# Nanobody design against a Parcubacteria carbonic anhydrase

A protein surface that mixes hydrocarbon with charge is awkward to cover, because a binder must shield the greasy parts without stranding polar groups away from water. This site on a carbonic anhydrase from the Parcubacteria group poses that problem. One helix displays leucine, valine, threonine and tyrosine alongside a lysine, and a neighboring stretch carries prolines and acidic residues.

Target sequence: MAHHCSTLVLHCIDFRFGKTIKEYLEGKGLLGDADIVAVAGGAKNIADPKFPSDTEFLLRQIDTSKQLHDIHHVVLMNHTDCGAYGGRAAFPDAAAERARLCADLRKAALVIQTYNPRLEVSLSLAVIDGETVRIEEIE

Starting nanobody (VHH): QVQLVETGGGLVQPGGSLRLSCTASGFIDGILYETWYRQAPGKQRELVAVILTRNGNANYTDSVRGRFTISRDNTKNMVYLQMNSLKPEDTAVYYCNVFPPSSWGQGTQVTVSS

Predicted starting complex, target first:
Amino acid sequence: MAHHCSTLVLHCIDFRFGKTIKEYLEGKGLLGDADIVAVAGGAKNIADPKFPSDTEFLLRQIDTSKQLHDIHHVVLMNHTDCGAYGGRAAFPDAAAERARLCADLRKAALVIQTYNPRLEVSLSLAVIDGETVRIEEIE
Amino acid sequence: QVQLVETGGGLVQPGGSLRLSCTASGFIDGILYETWYRQAPGKQRELVAVILTRNGNANYTDSVRGRFTISRDNTKNMVYLQMNSLKPEDTAVYYCNVFPPSSWGQGTQVTVSS
Repeated sequence: MAHHCSTLVLHCIDFRFGKTIKEYLEGKGLLGDADIVAVAGGAKNIADPKFPSDTEFLLRQIDTSKQLHDIHHVVLMNHTDCGAYGGRAAFPDAAAERARLCADLRKAALVIQTYNPRLEVSLSLAVIDGETVRIEEIE
Repeated sequence: QVQLVETGGGLVQPGGSLRLSCTASGFIDGILYETWYRQAPGKQRELVAVILTRNGNANYTDSVRGRFTISRDNTKNMVYLQMNSLKPEDTAVYYCNVFPPSSWGQGTQVTVSS
């Protein structure tokens, strides 16, 4: 088994998204080629951490993946109705929720890229749509 | 707690330049990043530039890349935003921020208008 992978994927621990995230990563060819970091709140821990140590810890995990597995890409994934944001109910509408989740993804990307300019960062959002979940890629 | 004070805002014509300053005081140990944000009337506050305190690596949003420069003076605990080639869409209140955790200044108005 190769000792390298291309990517680190950071997403939330929320159990509702596990199957969909796995299927998405499989479709991208990333199962077996990505280090997985699942933490409550996902990228929020970098963009707007509850504690300073949360950001430091996650940056060290990215650095560790770079050192051990030679990653060159980070995928950041937030999701709708995230408990760390107070759930969907914490927002006046779906557009406001999406705007906040995407702003945090973009901020986290700039923070990571400022930390290590050689890393590429891609953004995604897992969205609850009734009984299903879909993954959107964010620019 | 960190206390932040922005200065240097004002009225400038398109194509002009301004330099914003942010003075930090209080407990500044442990801060990883210093940033500038801006908020135009009726819009959400948006990130403009970020600098990593330990080594000065900097990054920018696409709308300002190549026109704005974030820098810091390690001896004075000051952060600057040099804004060149200013456009009317740069009109906003500019905020200094440090994190983590986030602390904010009161903001300084920049108006780009004929």

All structures and binding changes here are predicted by a model, not measured. Numbering runs sequentially along each chain, without an antibody scheme. Each design is made from the current lead, initially the starting nanobody, and compared with it.

## 1. Val50 to Thr

Mutating Val50 to Thr in CDR2 is predicted to be very harmful. The valine rests against the target's Thr114, while the variant cannot be placed confidently on the target. Threonine has nearly the same shape but trades a methyl for a hydroxyl, which suggests that this spot needs a nonpolar group.

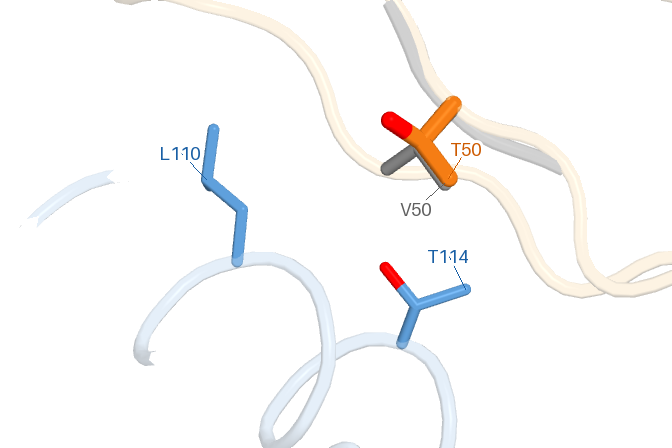
Val50 to Thr, overlaid on the earlier pose near target Leu110 and Thr114, with the old side chain gray, the new one orange and target residues blue. Here and below, any dashes link polar atoms that lie close in one sampled model; the text counts only contacts that most of the models share.

## 2. Leu32 to Ile

With Leu32 to Ile in CDR1, the design scores far below the current lead. Leucine lies against the target's Glu56, but isoleucine yields no reliable pose. Both are equally greasy, so the likely problem is shape: isoleucine branches closer to the backbone.

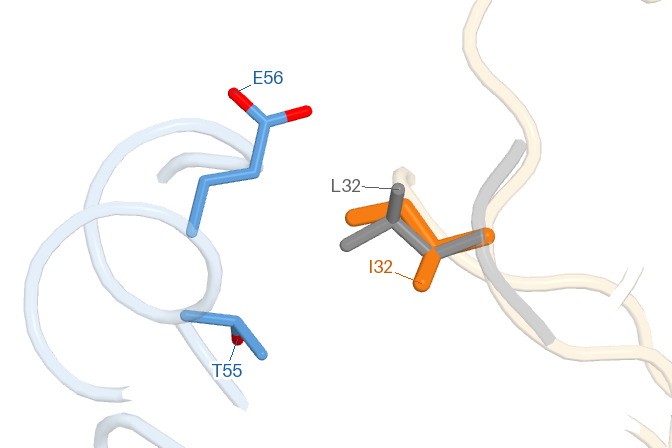
Leu32 to Ile, overlaid on the earlier pose near target Thr55 and Glu56.

## 3. Ala58 to Ser

Ala58 to Ser, in CDR2, comes out far behind in the prediction. The alanine only grazes the target's Thr114, yet the model finds no convincing placement for the serine variant. So faint a contact does not explain the loss.

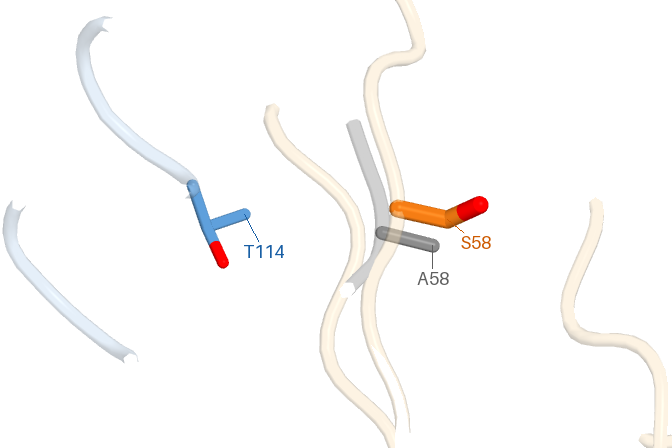
Ala58 to Ser beside target Thr114.

## 4. Pro101 to Ser

Changing Pro101 to Ser in CDR3 is predicted to be helpful. Proline packs against the target's Pro52, whereas serine has no lasting contact.

The rest of the interface adjusts. The binder's Val50 gains packing against target Leu110, and its Leu52 and Asn59 against target Thr114. The binder's Tyr33 loses its contact with Thr114 and its hydrogen bond to the target's Val111 backbone, and its Asn57 loses a hydrogen bond to the Thr114 backbone. Removing a rigid proline may let the nanobody settle differently on the helix. This design becomes the current lead.

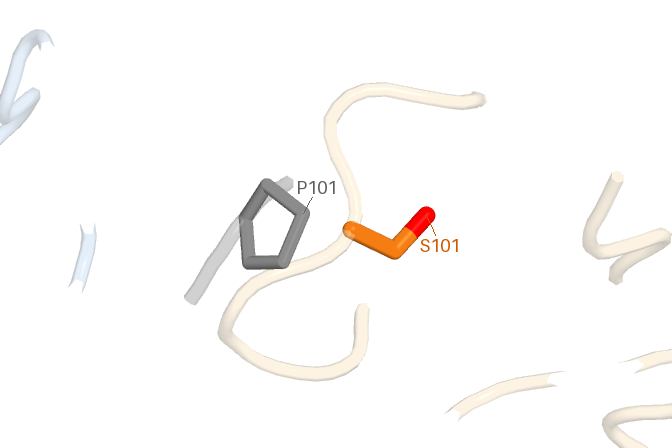
Pro101 to Ser, with the old binder overlaid on the new pose and no target residue close enough to draw.

## 5. Ile28 to Leu

The CDR1 mutation Ile28 to Leu scores above the current lead and is carried forward. Neither side chain touches the target consistently, so contacts do not account for the gain. An indirect effect on the loop's shape is possible.

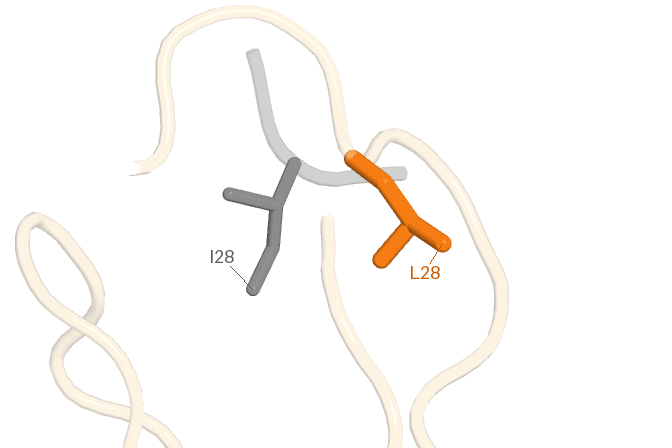
Ile28 to Leu, with no target residue close enough to draw.

## 6. Phe99 to Gln

Phe99 to Gln, in CDR3, is predicted to be strongly advantageous. In the current lead, the phenylalanine lies against the target's Pro49, Pro52 and Thr55. Glutamine instead packs along target Lys107 and hydrogen-bonds to it, a pairing that suits lysine's hydrocarbon stem and charged tip.

The binder's Leu32 now reaches target Pro52 and Thr55, and its Tyr33 gains a hydrogen bond to the target's Ile46 backbone. The benefit plausibly comes both from partnering the lysine and from clearing room for CDR1. The mutation joins the current lead.

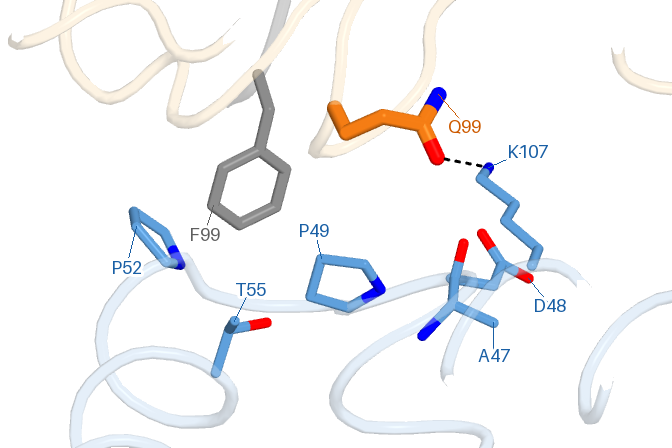
Phe99 to Gln among target Ala47, Asp48, Pro49, Pro52, Thr55 and Lys107.

## 7. Asn59 to Leu

Replacing Asn59 with Leu in CDR2 is predicted to be severely damaging. Asparagine fits against the target's Leu110 and Thr114, and with leucine the pose becomes uncertain. Despite the greasy neighbor, this position may need a compact side chain with a polar end.

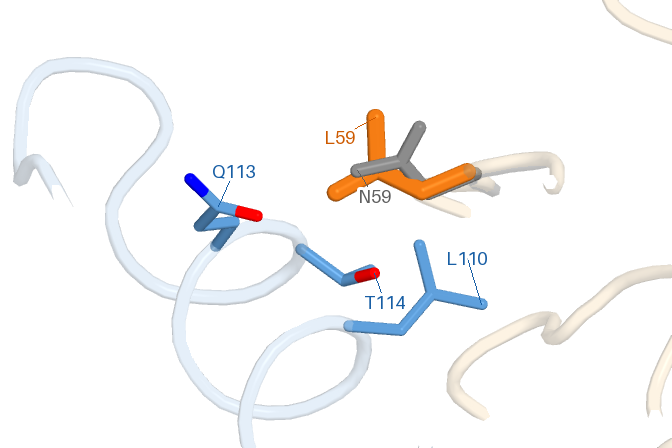
Asn59 to Leu near target Leu110, Gln113 and Thr114.

## 8. Asn57 to Ala

Asn57 to Ala, also in CDR2, is predicted to be harmless, with no gain to carry forward. Both residues merely brush the target's Thr114. The asparagine's hydrogen bond disappeared in design 4, so trimming it probably removes little.

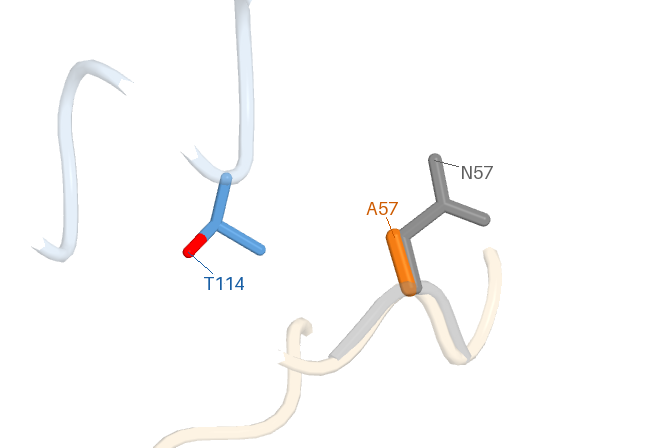
Asn57 to Ala beside target Thr114.

## 9. Ala58 to Ser

Ala58 to Ser, now made on a lead with three mutations, comes out level in the prediction and is not kept. Serine, like alanine, only skims the target's Thr114. The contrast with design 3 suggests that the starting pose was more easily upset, although no single mutation can be credited with the difference.

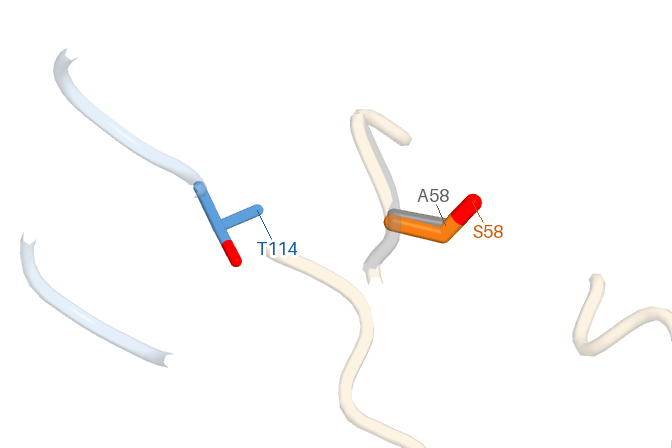
Ala58 to Ser beside target Thr114.

## 10. Tyr33 to Phe

The design with Tyr33 to Phe in CDR1 scores below the current lead. Tyrosine packs against the target's Lys107 and Val111 and hydrogen-bonds to its backbone at Ile46 and Ala47. Phenylalanine keeps the packing but loses those bonds. Since only the hydroxyl is removed, it probably helps tie the binder to that stretch of backbone.

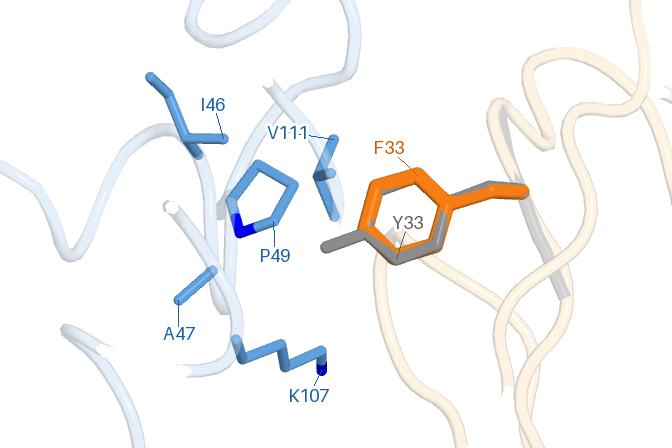
Tyr33 to Phe among target Ile46, Ala47, Pro49, Lys107 and Val111.

## 11. Ser101 to Asn

In CDR3, Ser101 to Asn is predicted to be tolerated, leaving the current lead in place. Each side chain makes only glancing contact with the target's Asp48, and either small polar residue seems to suit this peripheral position.

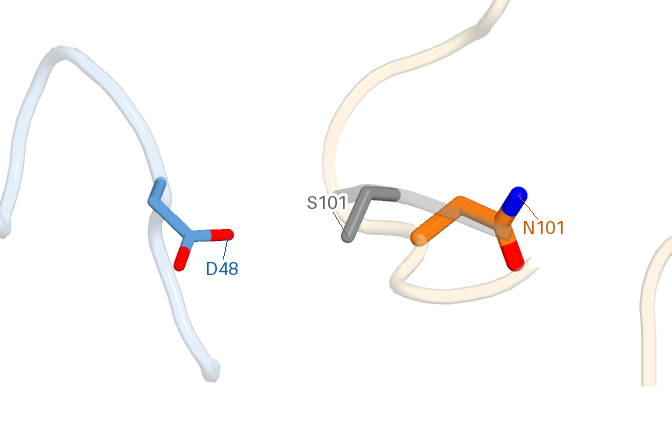
Ser101 to Asn beside target Asp48.

## 12. Leu52 to Val

Shortening the binder's Leu52 to Val is predicted to be very harmful. Both residues pack against the target's Thr114 and Tyr115 from CDR2. With valine, however, the binder's Val50 loses contact with Thr114, while its Asn57 gains packing there and a hydrogen bond to that residue's backbone. The shorter side chain may draw the loop into a poorer fit that the new bond cannot offset.

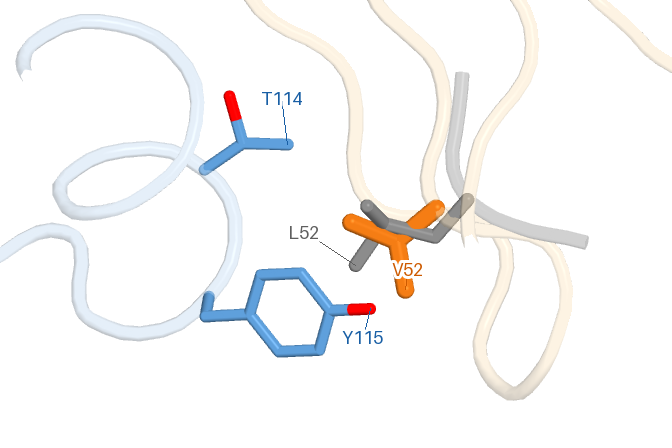
Leu52 to Val against target Thr114 and Tyr115.

## 13. Asn59 to Tyr

Asn59 to Tyr scores far below the current lead. Where asparagine packs against the target's Leu110 and Thr114, tyrosine leaves the binder without a dependable pose. A greasy replacement and a large ring with a hydroxyl have now both fared badly, which suggests limited room or a need for the amide itself.

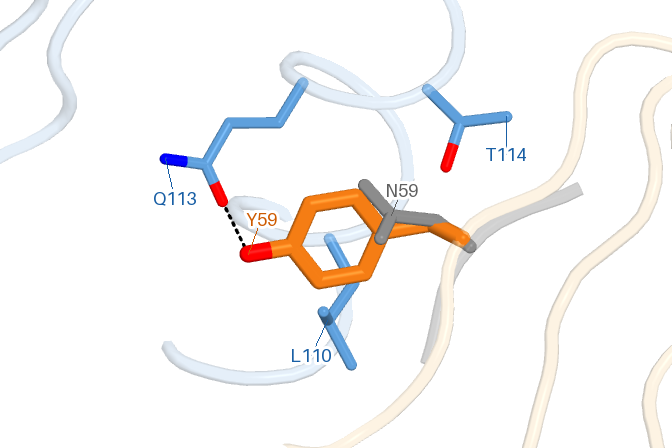
Asn59 to Tyr near target Leu110, Gln113 and Thr114.

## 14. Asn57 to Asp

Asn57 to Asp scores about the same as the current lead and is not adopted. Contact with the target's Thr114 remains marginal. Accepting both alanine and a negative charge is consistent with a position largely open to water.

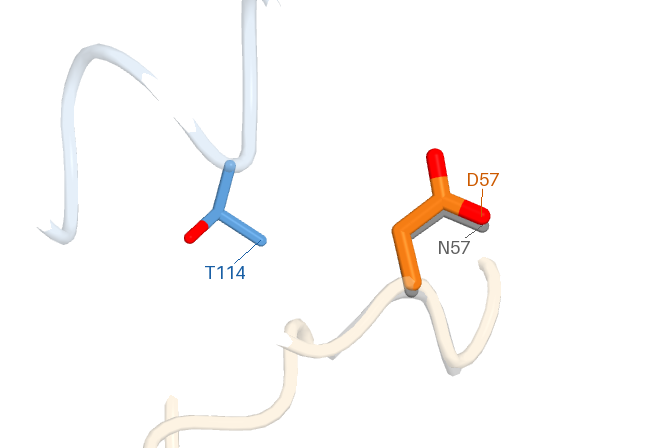
Asn57 to Asp beside target Thr114.

## 15. Val50 to Ile

Enlarging Val50 to Ile is predicted to be harmless but no better, so valine stays. Isoleucine keeps the contacts with target Leu110 and Thr114 and adds Val111, and the binder's Asn59 gains a hydrogen bond to Thr114. Extra contacts evidently need not improve the prediction. Together with design 1, made on the starting nanobody, this suggests that nonpolar character matters more here than exact size.

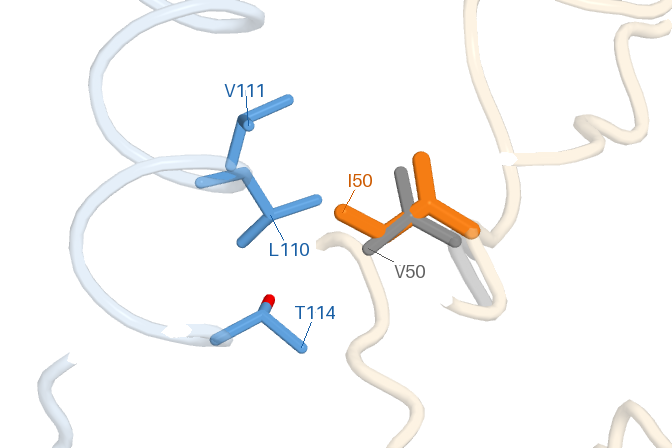
Val50 to Ile against target Leu110, Val111 and Thr114.

## 16. Leu52 to Pro

With the binder's Leu52 changed to Pro, the design comes out far behind in the prediction. Proline still touches the target's Thr114 and Tyr115, but the binder's Val50 and Asn59 both lose their packing on Thr114. New hydrogen bonds, from the binder's Asn57 backbone to the target's Thr114 backbone and from Asn59 to the target's Leu110 backbone, do not compensate. As with valine, a side chain lacking leucine's reach appears to unsettle its neighbors.

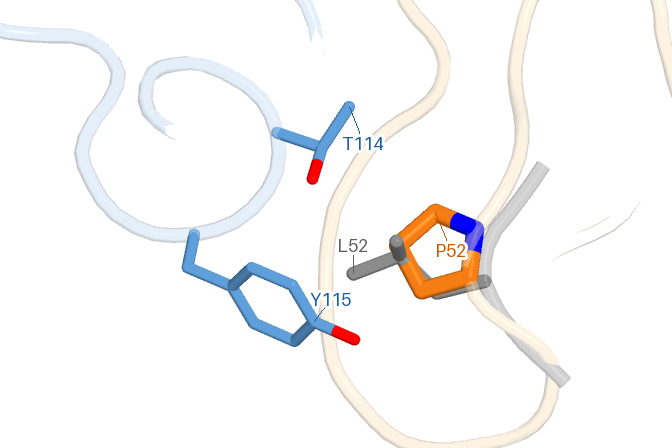
Leu52 to Pro against target Thr114 and Tyr115.

## 17. Tyr33 to Asp

Tyr33 to Asp is predicted to be severely damaging. Aspartate forms a salt bridge with the target's Lys107 but gives up tyrosine's ring packing and its hydrogen bonds to the target backbone. The binder's Tyr37 and Gln99 both lose their hydrogen bonds to Lys107, with Gln99 moving against target Asp48 and Pro49, and its Val50 leaves target Thr114. One charge pair seems a poor trade for this network. The loss exceeds that with phenylalanine, suggesting that the ring matters as well as the hydroxyl.

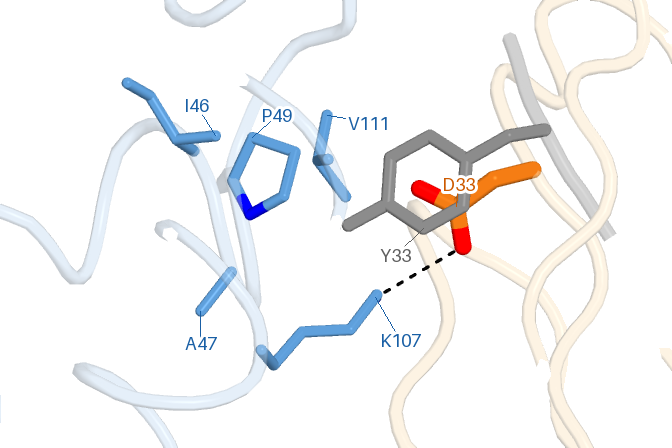
Tyr33 to Asp among target Ile46, Ala47, Pro49, Lys107 and Val111.

## What this target wants from a binder

The best design overall is design 6, which combines Pro101 to Ser, Ile28 to Leu and Phe99 to Gln. It comes out far ahead of the starting nanobody in the prediction, with a confidently modelled interface.

Final nanobody: QVQLVETGGGLVQPGGSLRLSCTASGFLDGILYETWYRQAPGKQRELVAVILTRNGNANYTDSVRGRFTISRDNTKNMVYLQMNSLKPEDTAVYYCNVQPSSSWGQGTQVTVSS

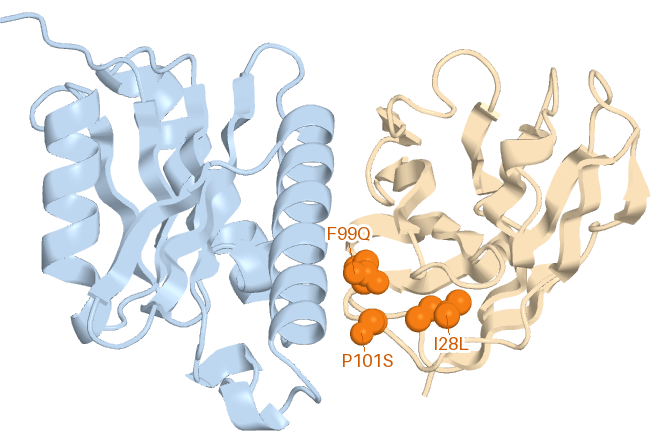
The final complex, with the target pale blue, the binder pale orange and side chains that differ from the start as orange spheres.

Around the target's Lys107, the predictions favor neutral partners that both pack and hydrogen-bond: the binder's Gln99 and Tyr33, with framework Tyr37 adding a hydrogen bond. Tyr33 also covers target Val111 and links to the backbone of target Ile46 and Ala47.

Along the target's Leu110, Thr114 and Tyr115, they favor valine or isoleucine at binder position 50, leucine at 52 and asparagine at 59. On the other side, the binder's Leu32 covers target Pro52, Thr55 and Glu56. Framework Leu47 packs on target Lys107 and Leu110, and CDR3 Pro100 on target Pro49 and Pro52, though neither was varied.

At the edges, binder positions 57 and 58 tolerate the small substitutions tried in the improved lead, position 101 accepts serine or asparagine, and position 28 favors leucine for reasons the contacts do not show. The predictions argue against isoleucine at 32, losing the hydroxyl or ring at 33, a polar group at 50, shorter side chains at 52, greasy or bulky ones at 59, phenylalanine at 99 and proline at 101.